# Mutating a nanobody against a DUF5611 protein

The target is a DUF5611 domain-containing protein from a Methanomassiliicoccales archaeon. The site spans one face of a helix, neighbouring strands and nearby loops.

Target sequence: MMEYDIKRGHFKNIESDGLKDMLTEFFGGYQEDGDTLIANYGAMIEMRVKVLSKSSLVVETKTDTNVSDDVAMDTIRKFNKFLESATGLNSKQRRDRLSKKAKEGKL

The binder is a 117-residue nanobody, starting from: QVQLQESGGGLVEAGGSLRLSCLGSGLTSTILINGWFRQAPGKEREFVASIFKSSGSTNYADSVKGRFTISRDNAKNTVYLQMSSLKPEDTAVYYCAGRTVSLGEVWGQGTQVTVSS

The two are predicted to dock like this:
Amino acid sequence: MMEYDIKRGHFKNIESDGLKDMLTEFFGGYQEDGDTLIANYGAMIEMRVKVLSKSSLVVETKTDTNVSDDVAMDTIRKFNKFLESATGLNSKQRRDRLSKKAKEGKL
Amino acid sequence: QVQLQESGGGLVEAGGSLRLSCLGSGLTSTILINGWFRQAPGKEREFVASIFKSSGSTNYADSVKGRFTISRDNAKNTVYLQMSSLKPEDTAVYYCAGRTVSLGEVWGQGTQVTVSS
């Protein structure tokens, strides 16, 4: 389970049907389980995503590591693009924020 | 939490050999691609080698091709970097890394390799 920051001003991208539309765009669809949305794609057997707050998104995944090199790379790329679209932060920005929180004891 | 722990660093003479190990624990079972990176003082971290977990396919930086070999022992959940024909330019902190889907890139704490002339 990973908690991801949502960049200020970007919650509007995922509110209402926004997150559902993104799951359809990036992964071909979704199912609902209460307040959790469920998708799968490539090596990602199951992805569960939930909006925790206006500033936070929670994602839990189950990964099949016995996949081809191309599927591994495509899955990683698609997930990173989805998360950038949903949060407004690219992989480097997410990593930098996590490092800052660790230094400040906020983790 | 993902745990990668490097070992095997140290001081070695130019032309010598050294084997680095990277033991994984915790959520490392979700890693799709393992790798080694290095960082010399005052320089940016640079790619050294990578290996796909399933296929065993490898990639190397040009500066280490023919001298370094990455391998993985799935039973021990350990990644190795065999270094041969070491040069003073190989002096750096070496980091083990893994690429996952949702956890992103995971890193060890690093192990120092010093090659004396």

All structures and changes in binding here are computed predictions, not measurements. Numbering runs sequentially along each chain, without an antibody scheme. Each trial mutates the parent, meaning the best binder so far.

## Trial 1: S54G

Q: Should S54G bind the target worse than the parent?

A: No, it is predicted to bind better. In CDR2, serine hydrogen-bonds to target N66, whereas glycine makes a backbone-to-backbone hydrogen bond with target T65. Binder K53 also settles against that threonine, while binder E105 loses its salt bridge to target R95. Glycine's flexibility may let the loops fit more closely. S54G is carried forward.

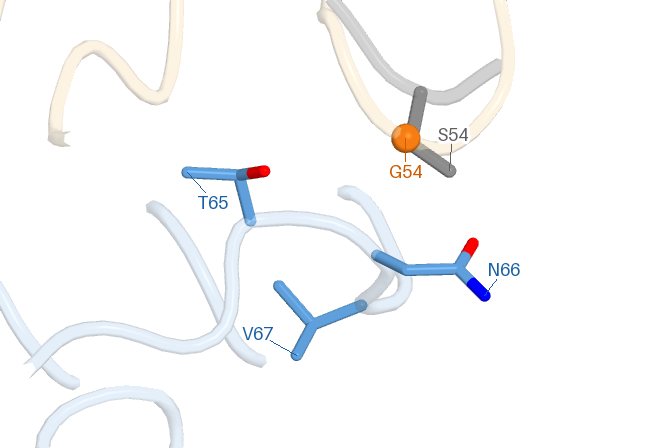
S54G beside target T65, N66 and V67, with the old side chain gray, the new residue orange and the target blue. Each close-up shows one of several predicted models, with close polar atoms joined by dashes; the description keeps to bonds found in a majority of the models.

## Trial 2: S57A

Q: What is the binding verdict on S57A?

A: Unfavorable: weaker binding is predicted. This CDR2 serine hydrogen-bonds to D69 on the target helix. Alanine has no hydroxyl to offer the carboxylate, which probably explains the loss.

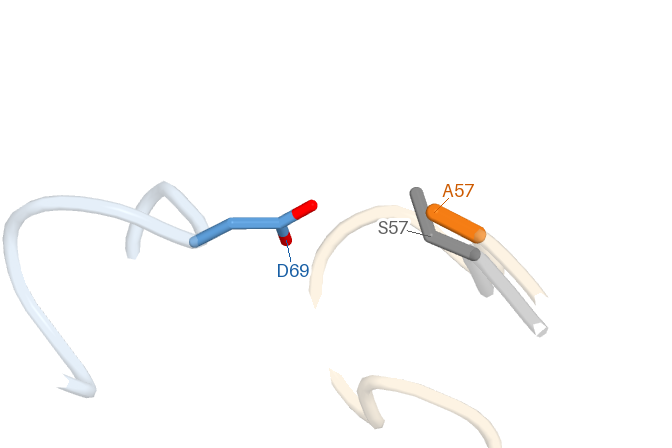
S57A beside target D69.

## Trial 3: S29G

Q: Is S29G a stronger binder than the parent, or a weaker one?

A: Neither; predicted binding is about the same. This CDR1 serine only grazes target T65, and glycine makes no lasting contact, so little seems at stake. The parent stays.

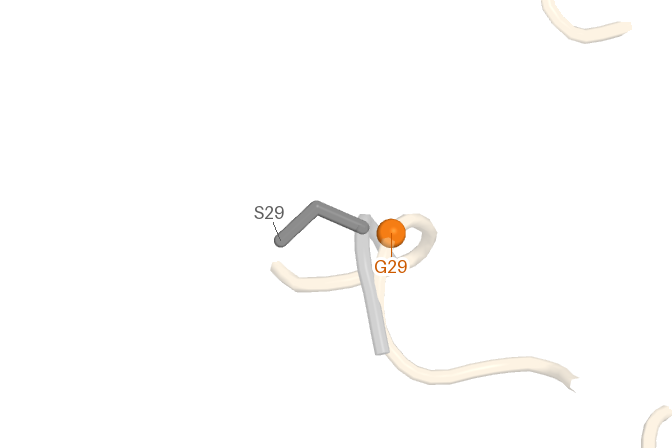
S29G, with no target residue near enough to draw.

## Trial 4: S57W

Q: Might S57W bind more poorly?

A: Yes, far poorer binding is expected. Tryptophan gives up the hydrogen bond to target D69. Binder G54 also loses its backbone bond to target T65, although binder K53 gains a hydrogen bond there. The bulky ring may push CDR2 out of position.

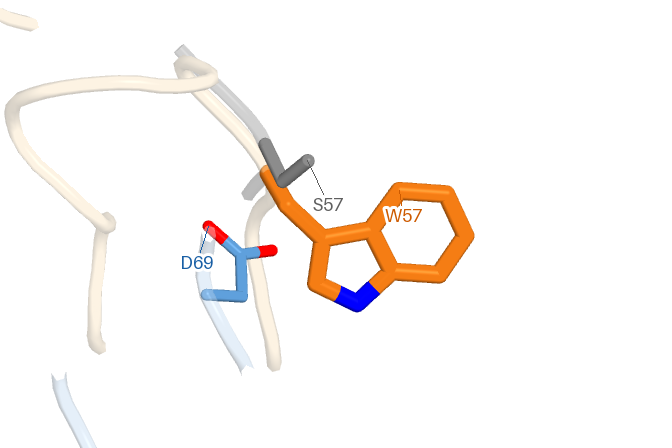
S57W beside target D69.

## Trial 5: T30S/E105V

Q: Should T30S/E105V bind worse than the parent?

A: No, better binding is predicted. CDR1 position 30 brushes target T63 and T65 with either residue. In CDR3, valine drops glutamate's faint contact with target R95. Elsewhere, binder V101 gains contact with target M44, and binder L32 leaves target A43. These small shifts do not clearly explain the gain. Both mutations are carried forward.

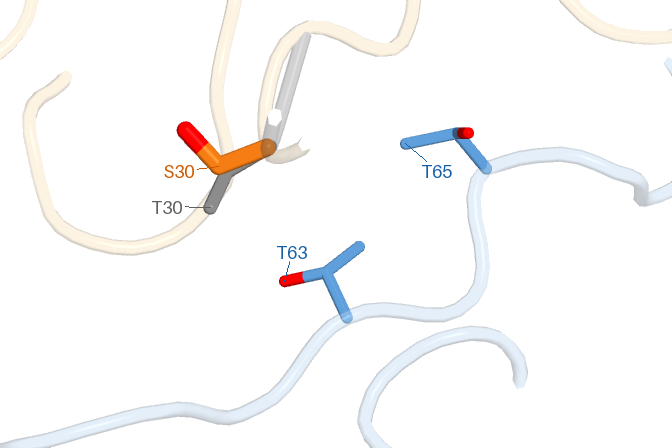
T30S beside target T63 and T65.

## Trial 6: R99K/S102G

Q: What is the verdict on R99K/S102G?

A: Unfavorable: modelled binding weakens. In CDR3, arginine rests against target I76, which lysine hardly reaches. Glycine keeps the backbone hydrogen bond to target Y4 but loses serine's hydrogen bond to target T61 and its packing with target T61 and F79. New contacts elsewhere apparently fail to compensate, and either mutation could be responsible.

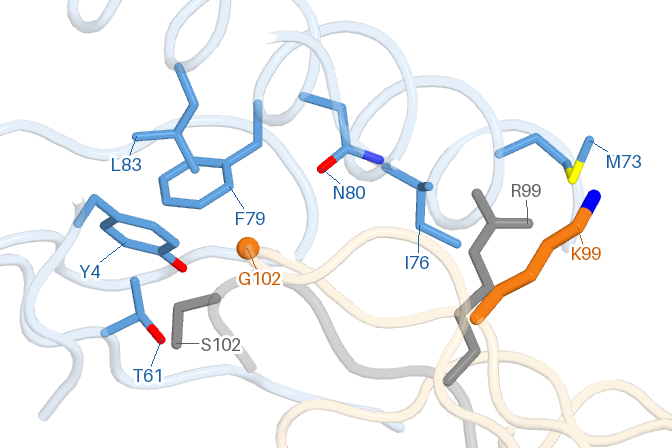
R99K/S102G among target residues including Y4, T61, I76 and F79.

## Trial 7: K53S/S102L/L103W

Q: Which better describes K53S/S102L/L103W, stronger or weaker than the parent?

A: Stronger, by prediction. Leucine keeps the backbone bond to target Y4 and trades serine's contacts with target T61 and F79 for packing against target M1, M2, Y4 and V59. Binder position 53 loosens its contact with target T65, as does position 103 with target M2. Leucine's fit to a hydrophobic patch is a plausible source of the gain, but it is not tested alone. All three mutations are carried forward.

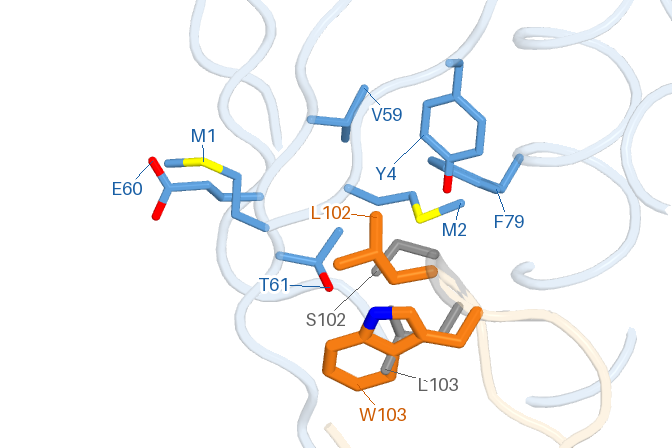
S102L/L103W among target residues including M1, M2, Y4 and V59.

## Trial 8: F52K

Q: Might F52K be expected to bind more poorly?

A: Yes, far poorer binding is expected. The CDR2 phenylalanine lies against D69, A72 and M73 on the target helix. With lysine, the binder cannot be placed reliably. A flexible, charged chain is probably a poor substitute for a flat, nonpolar ring.

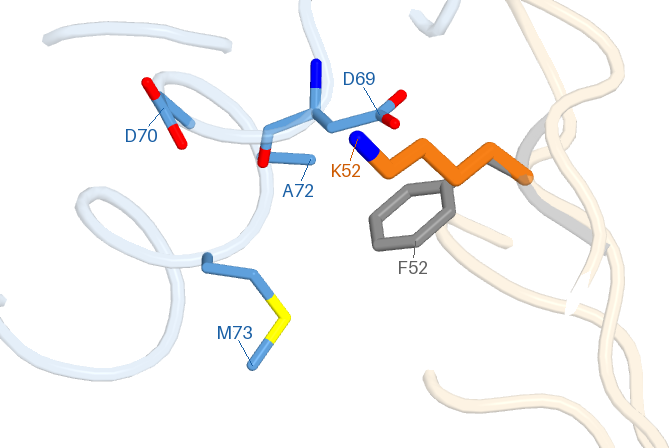
F52K laid onto the parent's pose, beside target D69, D70, A72 and M73.

## Trial 9: R99Y/V101Y

Q: Should R99Y/V101Y bind worse than the parent?

A: Yes, it is predicted to be far worse. In CDR3, Y99 retains little of arginine's contact with target I76. Y101 keeps valine's partners, target M44 and F79, reaches target T75 and I76, and hydrogen-bonds to target T61 and T63. However, binder L32 loses target T63, and binder L102 loses packing with target M1 and Y4. The added bulk may disturb its neighbours, though the two mutations' effects cannot be separated.

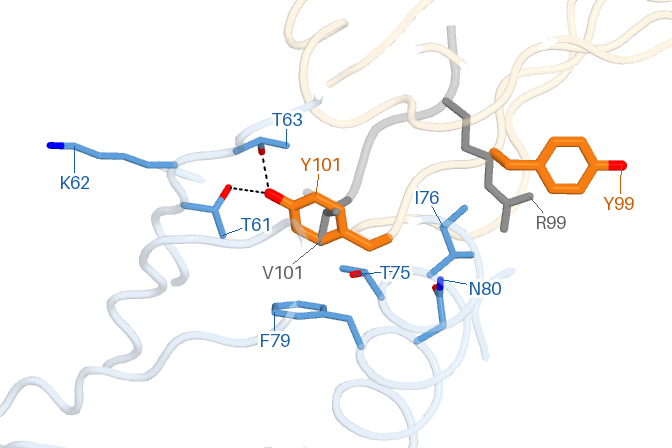
R99Y/V101Y among target residues including T61, T63, I76 and F79.

## Trial 10: G54S/L102P

Q: What is the binding verdict on G54S/L102P?

A: Very unfavorable: much weaker binding is predicted, and no dependable pose emerges. In the parent, both positions make backbone hydrogen bonds, to target T65 and Y4 respectively. Serine reverses the gain of trial 1, while proline stiffens the backbone and lacks an amide hydrogen, so both may contribute.

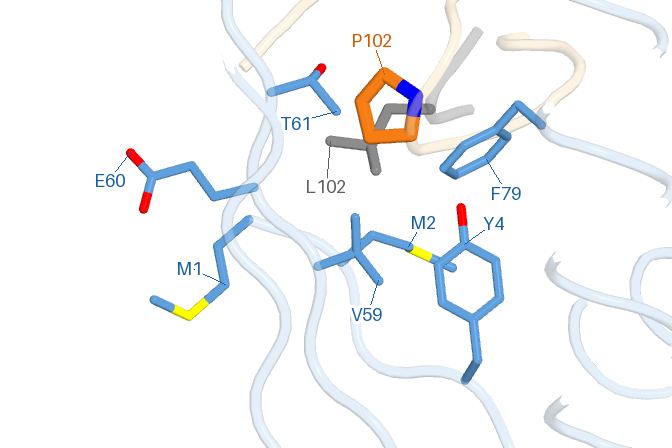
L102P among target residues including M1, M2, Y4 and V59.

## Trial 11: F52S

Q: Does F52S make a stronger binder or a weaker one?

A: A far weaker one, as modelled. The variant's placement is uncertain, but small, polar serine presumably cannot cover target D69, A72 and M73 as the ring does.

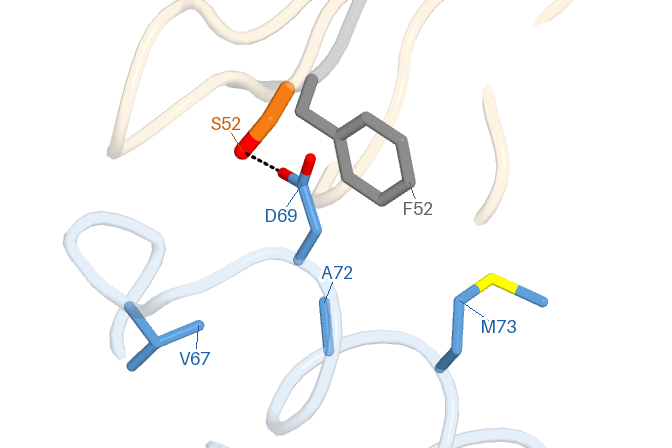
F52S beside target V67, D69, A72 and M73.

## Trial 12: S55N/S57V/L102N

Q: Might S55N/S57V/L102N bind more poorly?

A: Yes, much poorer binding is expected. In CDR2, N55 preserves a hydrogen bond to target D69, while V57 merely rests against it. Binder N102 hydrogen-bonds to target Y4 and V59 but gives up leucine's packing with target M1, M2 and Y4. The new polar contacts may not repay the lost hydroxyl and hydrophobic cover.

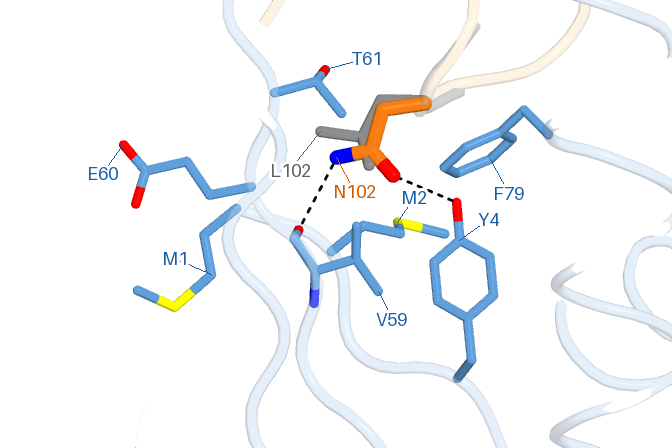
L102N among target residues including Y4, V59, T61 and F79.

## Trial 13: F52I

Q: Should F52I bind less well than the parent?

A: Yes, predicted binding is far worse. Isoleucine still meets target D69 but loses target A72 and M73. Hydrophobicity alone seems insufficient without the ring's reach and shape.

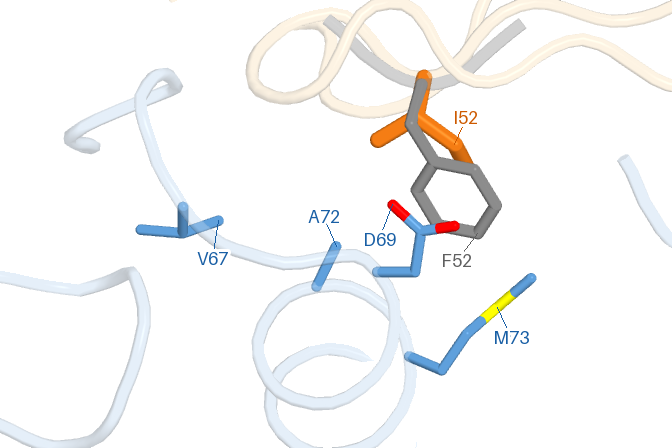
F52I beside target V67, D69, A72 and M73.

## Trial 14: S29N/S53D/G54N

Q: What is the verdict on S29N/S53D/G54N?

A: Unfavorable: computed binding is weaker. Binder position 29 remains peripheral. Binder D53 gains a hydrogen bond to target T65, and binder N54 bonds to target N66 and V67, but glycine's backbone pairing with target T65 disappears. That pairing may be worth more than its replacements, consistent with trial 1, though no mutation is isolated here.

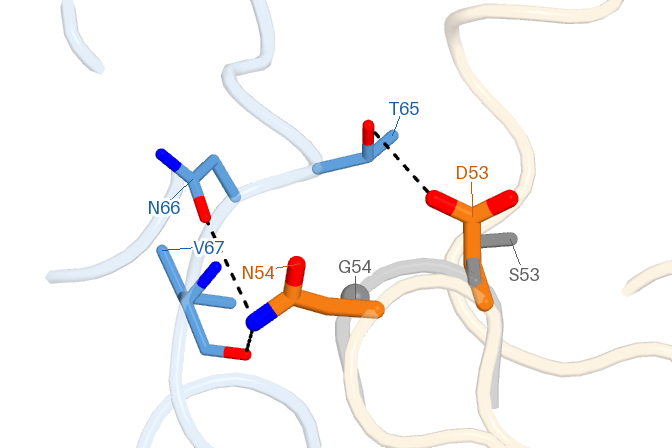
S53D/G54N beside target T65, N66 and V67.

## Trial 15: F52L

Q: Is F52L stronger or weaker than the parent?

A: Far weaker, by prediction. The binder shifts, and leucine meets target S99 instead of target D69, A72 and M73. Binder S57 loses its bond to target D69, and binder L32 leaves target T63. The ring appears to help set the binder's orientation.

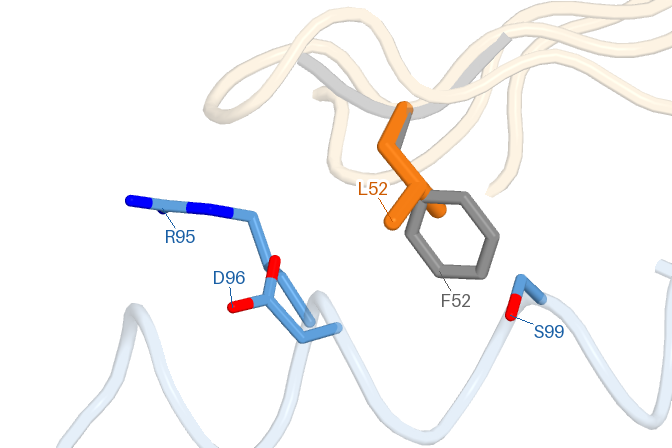
F52L beside target R95, D96 and S99, with the parent laid onto the new pose.

## Trial 16: S57V

Q: Might S57V bind more poorly?

A: Yes, poorer binding is expected. Valine only skims target D69 and cannot replace serine's hydrogen bond. As with alanine and tryptophan, the missing hydroxyl is a likely cause.

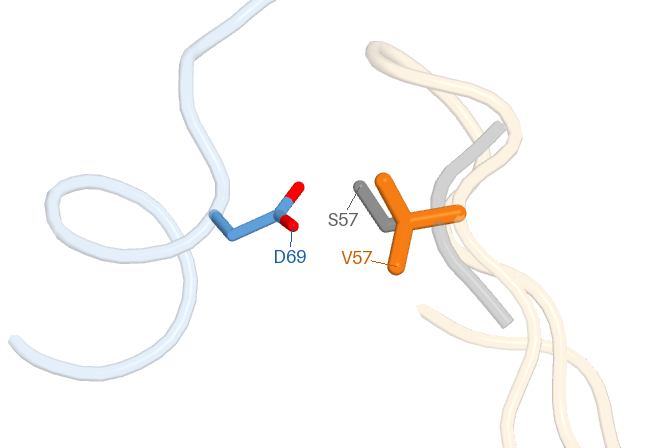
S57V beside target D69.

## Trial 17: I31H/L32Y/L102D

Q: Should I31H/L32Y/L102D bind worse than the parent?

A: Yes, far worse binding is predicted, with no trustworthy pose. In the parent's CDR1, I31 is marginal, but L32 nestles among target A43, T63, T65, A72 and I76. Tyrosine may crowd that space, and binder D102 would bring charge to a hydrophobic patch. Their separate effects are unknown.

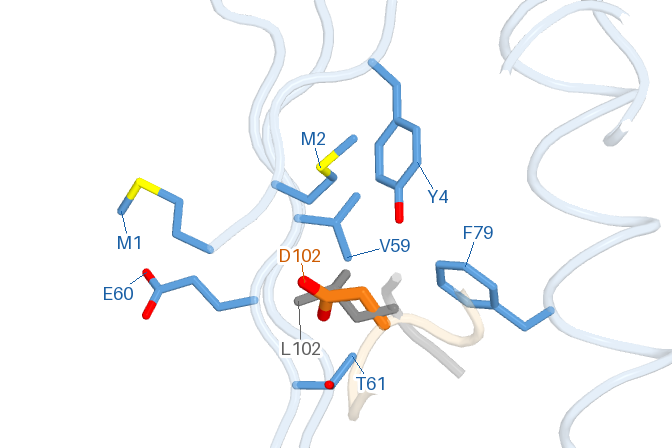
L102D laid onto the parent's pose, near target M1, M2, Y4 and V59.

## What this target wants from a binder

The best design comes from trial 7. It carries T30S/K53S/S54G/S102L/L103W/E105V and is predicted to bind far better than the start.

Final sequence: QVQLQESGGGLVEAGGSLRLSCLGSGLTSSILINGWFRQAPGKEREFVASIFSGSGSTNYADSVKGRFTISRDNAKNTVYLQMSSLKPEDTAVYYCAGRTVLWGVVWGQGTQVTVSS

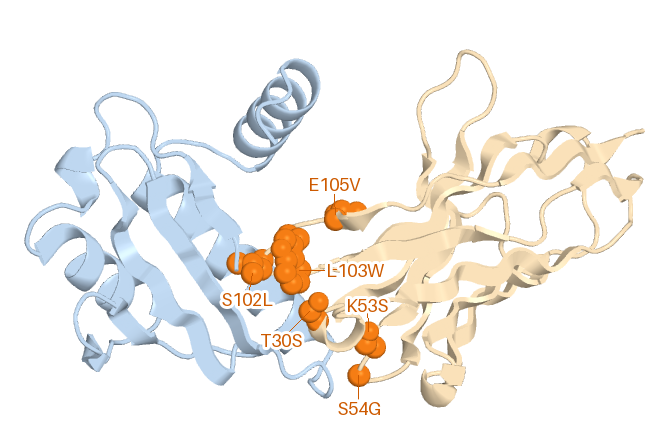
The final complex, with the target pale blue, the binder pale orange and side chains that differ from the start as orange spheres.

The predictions are clearest for binder CDR2. They favor phenylalanine at 52 against the target helix, glycine at 54 for backbone pairing with target T65, and serine at 57 to hydrogen-bond with target D69, which binder S55 also engages.

They also favor designs with aliphatic side chains at the other main contacts: binder L32 between the target's helix and loops, V101 against target M44 and F79, and L102 on target M1, M2, Y4 and V59. Binder R99 adds a long side chain against target I76. These preferences are less certain because they come from combined mutations.

The predictions argue against replacing binder F52, even with leucine or isoleucine, and against removing the hydroxyl at 57. More tentatively, they disfavor tyrosine at binder 32, 99 or 101, and glycine, proline, asparagine or aspartate at 102. Preserving the existing fit appears to matter more than adding hydrogen bonds.